Client: What is the target, and where does the binder sit?

Consultant: It is a blue (type 1) copper domain-containing protein from Chloroflexota. The site is mostly beta strands with adjoining loops. An 89-residue minibinder pairs one of its strands with a target strand and lays a helix alongside. All structures and binding effects here are inferred by computation, not observed.

Client: The target sequence is: MGASTFIESEVTVPKGQKLDLIDNVAAPHVIKNGTWNGSTPDPTTEPGAPTVNASFTGNDKQTVGPFNTAGTFKLYCTIHGGMKITIIVK

The starting binder is: DDNNLFVRDIEVQGLRVRIISERPLSDEEMEVVRSIADVLADRFKAGKKKPMIILGPDGIPAVARWDKDGNIVADMIDNGNPIRIIVRQ

Co-folded model of the target and the binder:
Amino acid sequence: MGASTFIESEVTVPKGQKLDLIDNVAAPHVIKNGTWNGSTPDPTTEPGAPTVNASFTGNDKQTVGPFNTAGTFKLYCTIHGGMKITIIVK
Amino acid sequence: DDNNLFVRDIEVQGLRVRIISERPLSDEEMEVVRSIADVLADRFKAGKKKPMIILGPDGIPAVARWDKDGNIVADMIDNGNPIRIIVRQ
Repeated sequence: MGASTFIESEVTVPKGQKLDLIDNVAAPHVIKNGTWNGSTPDPTTEPGAPTVNASFTGNDKQTVGPFNTAGTFKLYCTIHGGMKITIIVK
Repeated sequence: DDNNLFVRDIEVQGLRVRIISERPLSDEEMEVVRSIADVLADRFKAGKKKPMIILGPDGIPAVARWDKDGNIVADMIDNGNPIRIIVRQ
């Protein structure tokens, strides 16, 4: 089965580094700690996660972090149901 | 297996860009991919090694990083279709 040849929506961030979030369209986003369970938001924040509350109006950039704790952290967009990202800090 | 992979090679800002997907890309998807590739090309030329996430329309994030060969690789999933964008010299 070769259906999984592409990387899932995961990004690896070296411990101590920051992550650039780039809003590449004229569309709003609000990125926060948490995830989507189907259509249900789950704002759970993992221990050691940097606080993320980044609002975008369109065609703008914000930097989040630093990610100083190794682990797995989840972010989601509160506007776009199902929009979620997993961050792996090593 | 790899018979389901669709590969397109384009040029963006003088850089070679390879687009790999499990299904053919629509014209709209291709426009999104080109827009993402422009951002990646800007980052490639600037030499900014920081990982990044590009927030697209309709909630489709592209997750990008530099690989060990000096390429930028971005991954996204659009409507269940995995898409990889590779930017190289």

Each round compares a binder mutation with the incumbent, the best design so far, and only improvements carry forward. Binder Ile54, in strand 3, touches target Ile22 and Asn24. How does leucine in place of Ile54 change binding?

Consultant: It erodes predicted binding. No reliable pose emerges, so contacts cannot explain why, though isoleucine's beta-branched shape may suit this strand better.

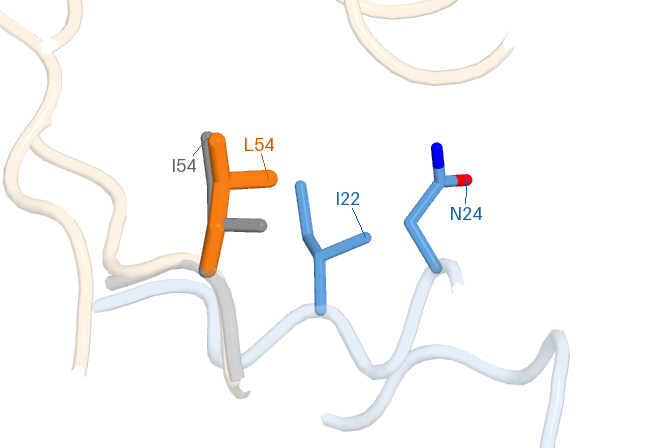
Leucine in place of Ile54 near target Ile22 and Asn24, with the old side chain gray, the new one orange and target residues blue. Here and below, any dashes link polar atoms that lie close in one sampled model; some don't hold up in repeat predictions, and the text doesn't count them.

Client: Binder Ile53, also in strand 3, rests against target Val11, Leu19, Leu21 and Ile85 and pairs its backbone with Asp20 and Ile22. Is binding diminished with threonine in place of Ile53?

Consultant: Yes, greatly, in the prediction, and the binder finds no dependable placement. Threonine is probably too small and polar for this hydrophobic patch.

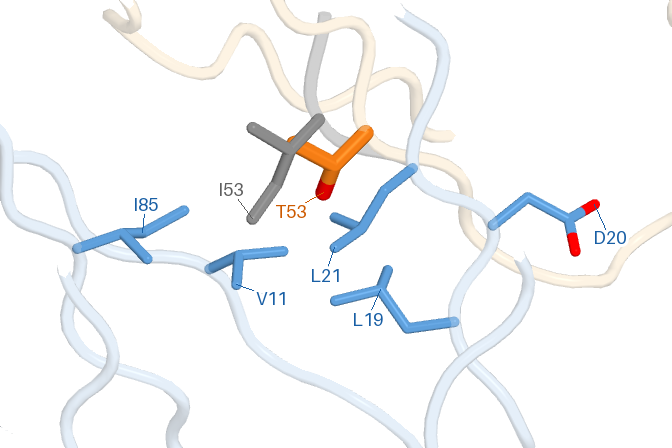
Threonine in place of Ile53, with target Val11, Leu19, Asp20, Leu21 and Ile85.

Client: Consider tryptophan in place of Met52, a strand 3 residue touching target Asp20 and Ile22. Does it raise, lower or preserve binding?

Consultant: It lowers computed binding. The pose becomes uncertain, so crowding by the bulky ring is only a guess.

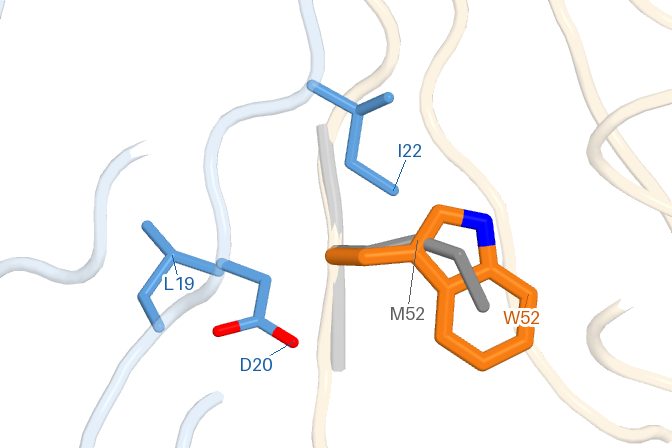
Tryptophan in place of Met52, with target Leu19, Asp20 and Ile22.

Client: Binder Leu5, in a loop, leans on target Phe6. Does histidine in place of Leu5 cost us anything?

Consultant: No cost; predicted binding holds. Histidine makes no lasting target contact, suggesting that leucine's touch adds little.

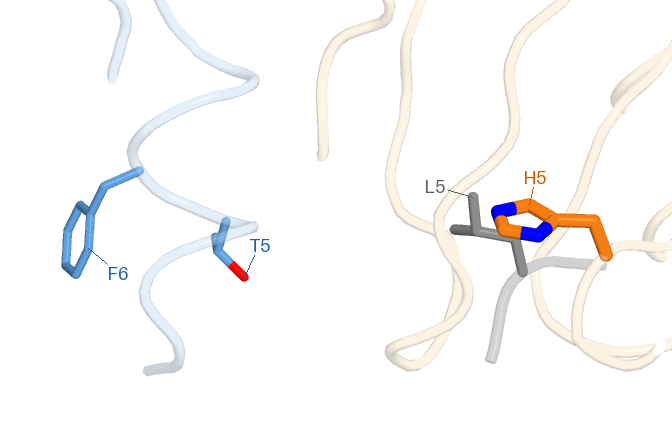
Histidine in place of Leu5, with target Thr5 and Phe6.

Client: How does lysine in place of Leu5, at that same contact with target Phe6, change binding?

Consultant: It leaves modelled binding about as is. Lysine also lets go of the target, so this contact again looks dispensable.

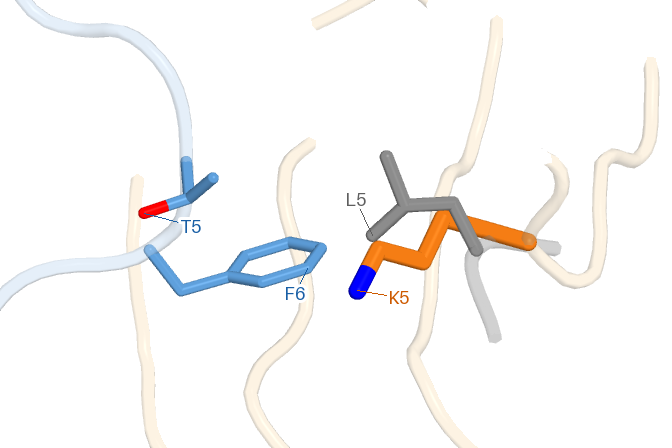
Lysine in place of Leu5, with target Thr5 and Phe6.

Client: Binder Lys50, in a loop, touches target Lys18 and forms a salt bridge with Asp20. Is binding diminished with glutamate in place of Lys50?

Consultant: No, it is computed to be essentially undiminished. Yet glutamate puts a like charge near target Asp20, and some packing on target Glu10 and Ile85 disappears. Solvent may soften these charge effects, but the contacts don't explain the tolerance.

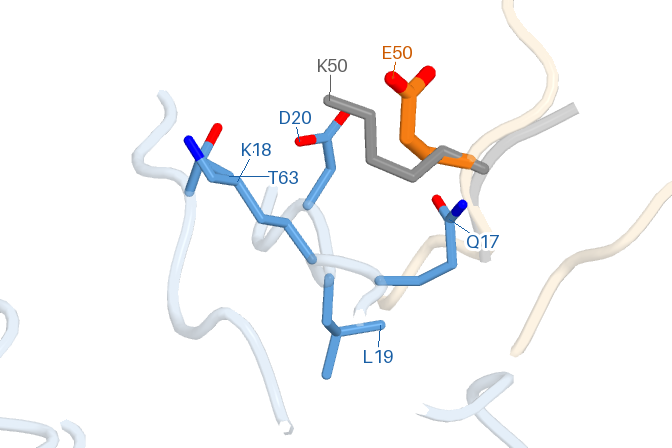
Glutamate in place of Lys50, with target Lys18, Asp20 and Thr63.

Client: Binder Leu55, in strand 3, pairs its backbone with target Ile22 and Asn24 and nestles among Ile22, His29, Ile31, Phe56 and Met83. Does valine in place of Leu55 raise, lower or preserve binding?

Consultant: It lowers predicted binding, leaving no trustworthy pose. The shorter valine probably cannot reach as far into that largely hydrophobic cluster.

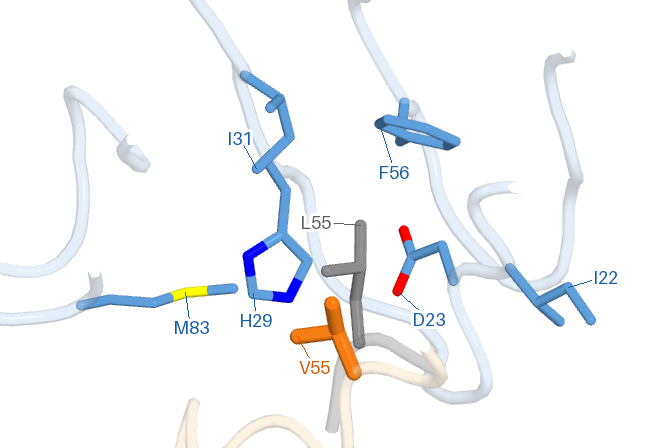
Valine in place of Leu55, with target Ile22, His29, Ile31, Phe56 and Met83.

Client: Binder Val39, on helix 1, lies against target Ile22 and Asn24. Does threonine in place of Val39 cost us anything?

Consultant: No, it brings a large predicted gain and becomes the incumbent. Threonine, shaped like valine, keeps both contacts and adds a hydrogen bond to target Asn24, while binder Ile54 leaves target Ile22. A hydroxyl facing an amide plausibly helps in this setting, though it may not explain the whole gain.

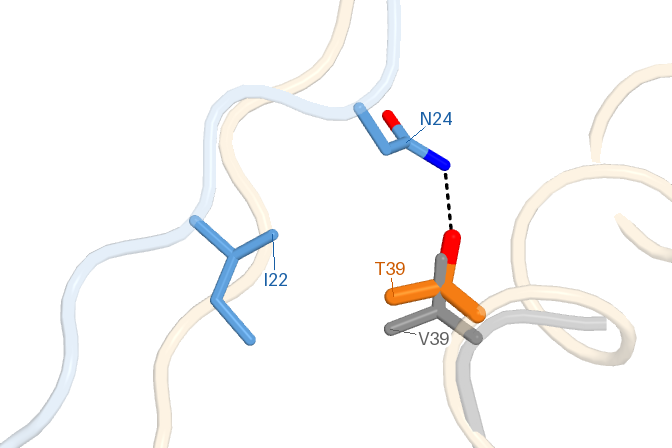
Threonine in place of Val39, with target Ile22 and Asn24.

Client: Binder Pro61, in strand 4, touches target Met83 and Ile85. Explain briefly how histidine in place of Pro61 changes binding.

Consultant: It boosts modelled binding and joins Thr39 in the incumbent. Histidine only grazes the target, but the pose shifts. Binder Pro57 gains a backbone hydrogen bond to target His80, and binder Asp58 and Lys50 reach target His80 and Thr63 respectively, while binder Leu55 leaves target Ile31 and Met83. The benefit is probably indirect, through this repositioning.

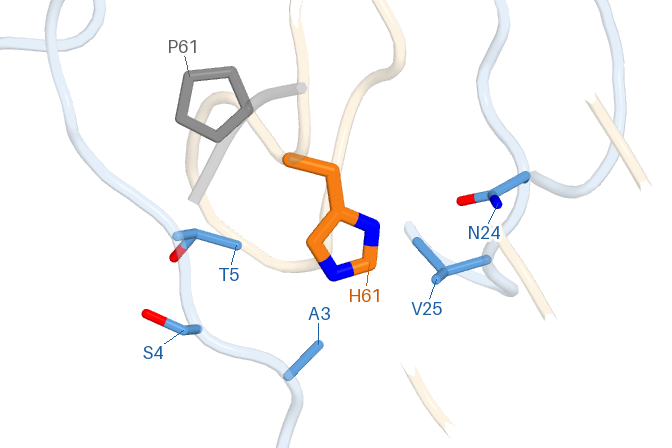
Histidine in place of Pro61, with the old binder laid onto the new pose beside target Ser4, Asn24 and Val25.

Client: Binder Asp2, in a loop, has no stable target contact. Is binding diminished with leucine in place of Asp2?

Consultant: No, predicted binding is about the same. Leucine finds no partner either, presumably lying too far from the interface.

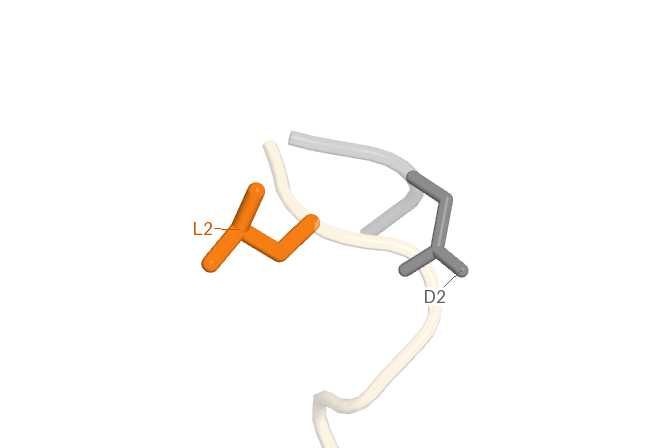
Leucine in place of Asp2, with no target residue near enough to draw.

Client: Consider threonine in place of Asp58, the loop residue now touching target His80. Does it raise, lower or preserve binding?

Consultant: It preserves computed binding. Threonine keeps that contact, and binder Ile77 meets target Phe6. The negative charge seems unnecessary.

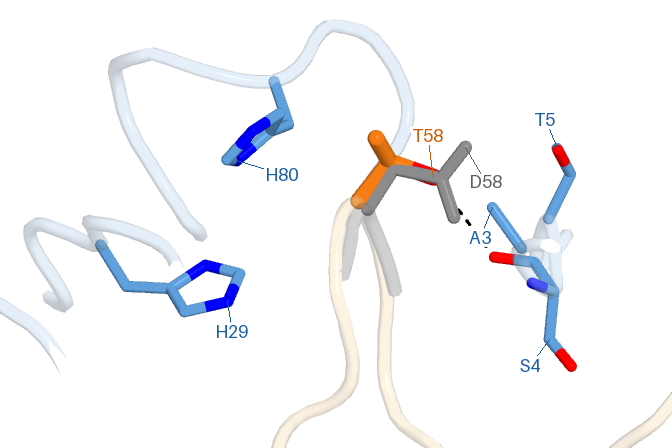
Threonine in place of Asp58, with target His29 and His80.

Client: Binder Ile54 now touches only target Asn24. Does tyrosine in place of Ile54 cost us anything?

Consultant: Yes, predicted binding drops. Tyrosine merely brushes target Ile22, Asn24 and Val25. The pose shifts, and despite some new packing elsewhere, binder Lys50 loses its salt bridge to target Asp20. As with leucine, a preference for a compact, beta-branched residue could be responsible.

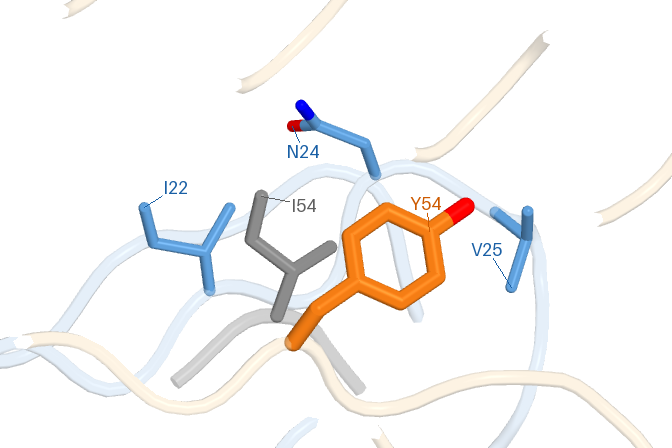
Tyrosine in place of Ile54, with target Ile22, Asn24 and Val25.

Client: Binder Thr39 touches target Ile22 and hydrogen-bonds to Asn24. How does the reversal, valine in place of Thr39, change binding?

Consultant: It leaves predicted binding about as is, so Thr39 stays. Valine touches both residues without the hydrogen bond, while binder Arg43 and Met52 gain packing on target Asp20. Threonine's earlier advantage apparently depends on context and matters less in the pose adopted with His61.

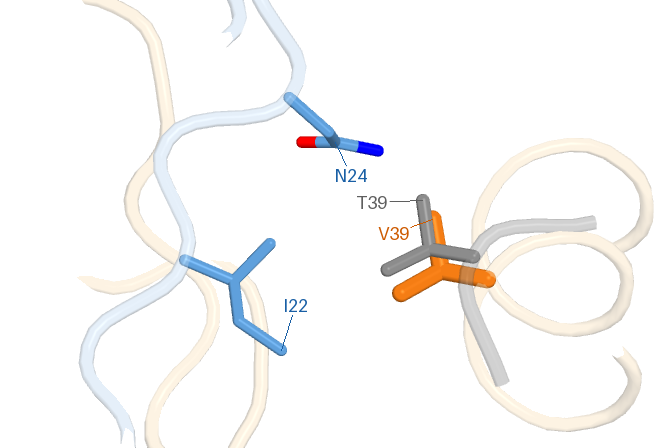
Valine in place of Thr39, with target Ile22 and Asn24.

Client: At that same contact with target Ile22 and Asn24, is binding diminished with tyrosine in place of Thr39?

Consultant: Yes, modelled binding is diminished. Tyrosine keeps target Ile22 but loses Asn24, and binder Arg43 comes off target Ile22. Since valine manages without the hydrogen bond, bulk is the likelier problem.

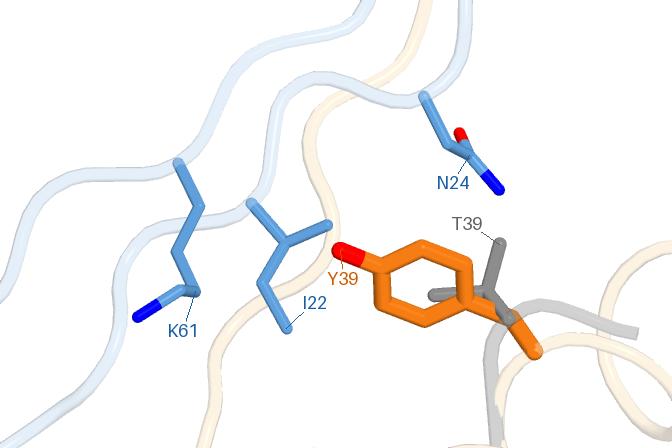
Tyrosine in place of Thr39, with target Ile22, Asn24 and Lys61.

Client: Consider methionine in place of Ile53, which still lies on target Val11, Leu19, Leu21 and Ile85. Does it raise, lower or preserve binding?

Consultant: It preserves predicted binding. Methionine keeps the backbone pairing and all those partners except Leu19. Set beside the threonine round, this suggests that a sizeable hydrophobic side chain matters more than its exact shape.

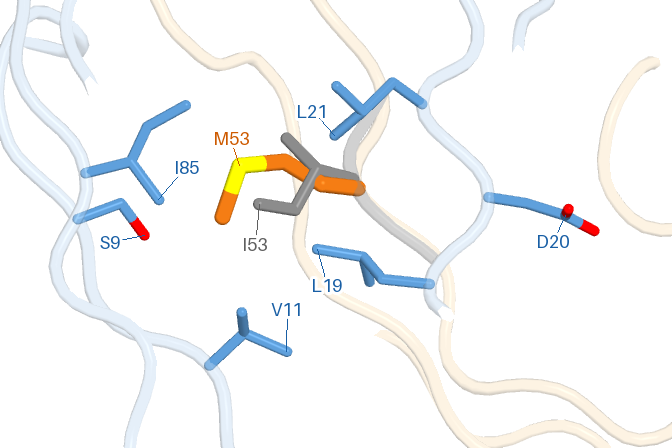
Methionine in place of Ile53, with target Val11, Leu19, Leu21 and Ile85.

Client: Binder Leu55 now pairs its backbone with target Ile22 and also touches Asp23, His29 and Phe56. Does proline in place of Leu55 cost us anything?

Consultant: Yes, the predicted loss is large, and no credible pose remains. Proline lacks the backbone amide hydrogen used in strand pairing and, like valine, probably fills too little of leucine's space.

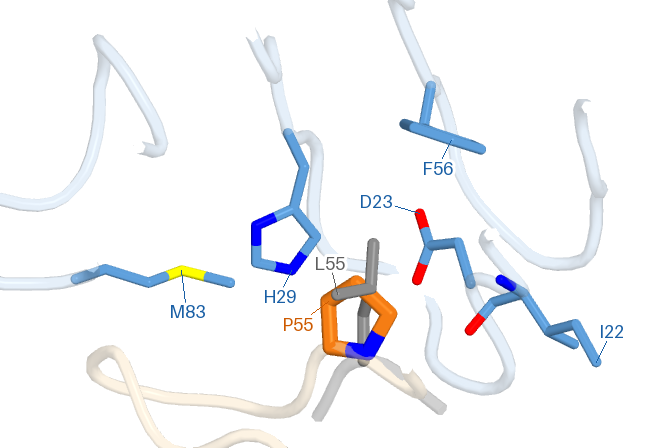
Proline in place of Leu55, with target Ile22, Asp23, His29 and Phe56.

Client: Binder His61 only skims target Ser4, Phe6, Asn24 and Val25. How does tyrosine in place of His61 change binding?

Consultant: It boosts computed binding, giving a new incumbent. Tyrosine settles against target Val25. Binder Leu55 regains target Ile31 and its backbone bond to Asn24, and binder Pro51 reaches target Leu19. The larger ring may give a firmer hydrophobic contact that steadies the paired strands.

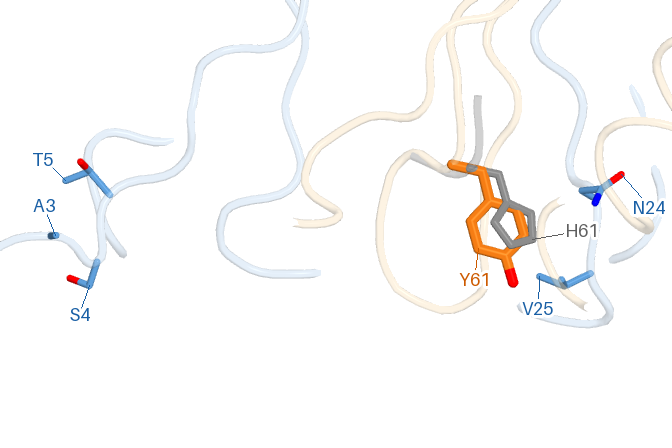
Tyrosine in place of His61, with target Ser4, Asn24 and Val25.

Client: Binder Ile60, in a loop, rests on target Ile85. Is binding diminished with tyrosine in place of Ile60?

Consultant: Yes, predicted binding falls sharply. Tyrosine scarcely reaches target Met83, and the pose shifts. Binder Pro57 and Asp58 lose target His80, and binder Lys48 nears the like-charged target Lys61. The ring probably cannot fit where isoleucine sits.

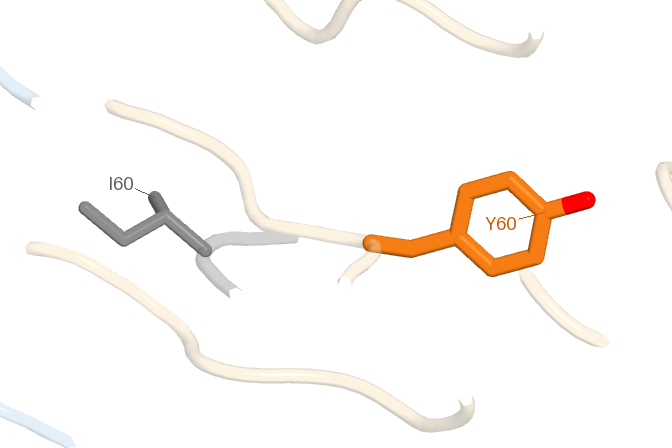
Tyrosine in place of Ile60, with the old binder laid onto the new pose and no target residue near enough to draw.

Client: Consider threonine in place of Val63, a strand 4 residue touching target Val11. Does it raise, lower or preserve binding?

Consultant: It preserves modelled binding, and the incumbent stays. Threonine keeps the contact, with some reshuffled packing elsewhere, probably because it shares valine's shape.

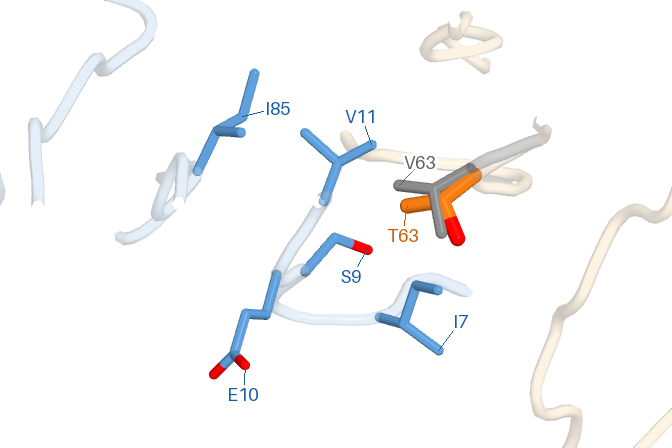
Threonine in place of Val63, with target Ser9, Glu10 and Val11.

Client: Which design is best overall?

Consultant: The one with threonine in place of Val39 and tyrosine in place of Pro61, reached by way of histidine. It is predicted to bind far better than the start, with a confidently modelled interface. Its sequence is: DDNNLFVRDIEVQGLRVRIISERPLSDEEMEVVRSIADTLADRFKAGKKKPMIILGPDGIYAVARWDKDGNIVADMIDNGNPIRIIVRQ

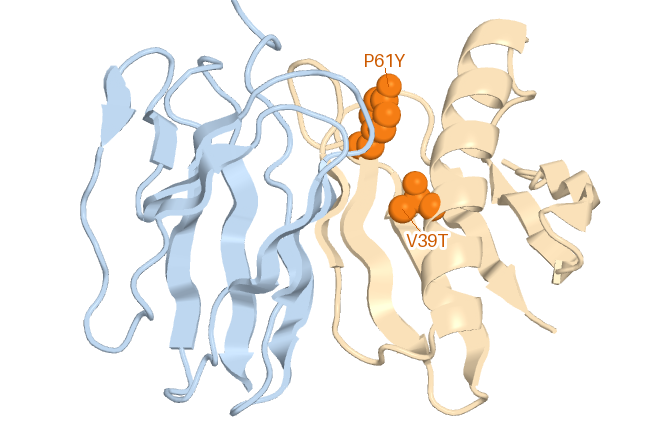
The whole final complex, with the target pale blue, the binder pale orange and side chains that differ from the start as orange spheres.

Client: What does this target want from a binder?

Consultant: The predictions favor backbone pairing from binder Pro51, Ile53 and Leu55 to target Asp20, Ile22 and Asn24, backed by well-fitted hydrophobic side chains. On the binder, that means isoleucine or methionine at 53, leucine at 55, and keeping Met52, Ile54 and Ile60. They favor a small residue at 39, where threonine can bond to target Asn24 although valine does about as well alongside His61, and tyrosine at 61 against target Val25.

Binder positions 2, 5, 50, 58 and 63 tolerate the mutations tried without predicted gain. The predictions argue against the large aromatics tried at 39, 52, 54 and 60, a small polar residue at 53, leucine at 54, and valine or especially proline at 55.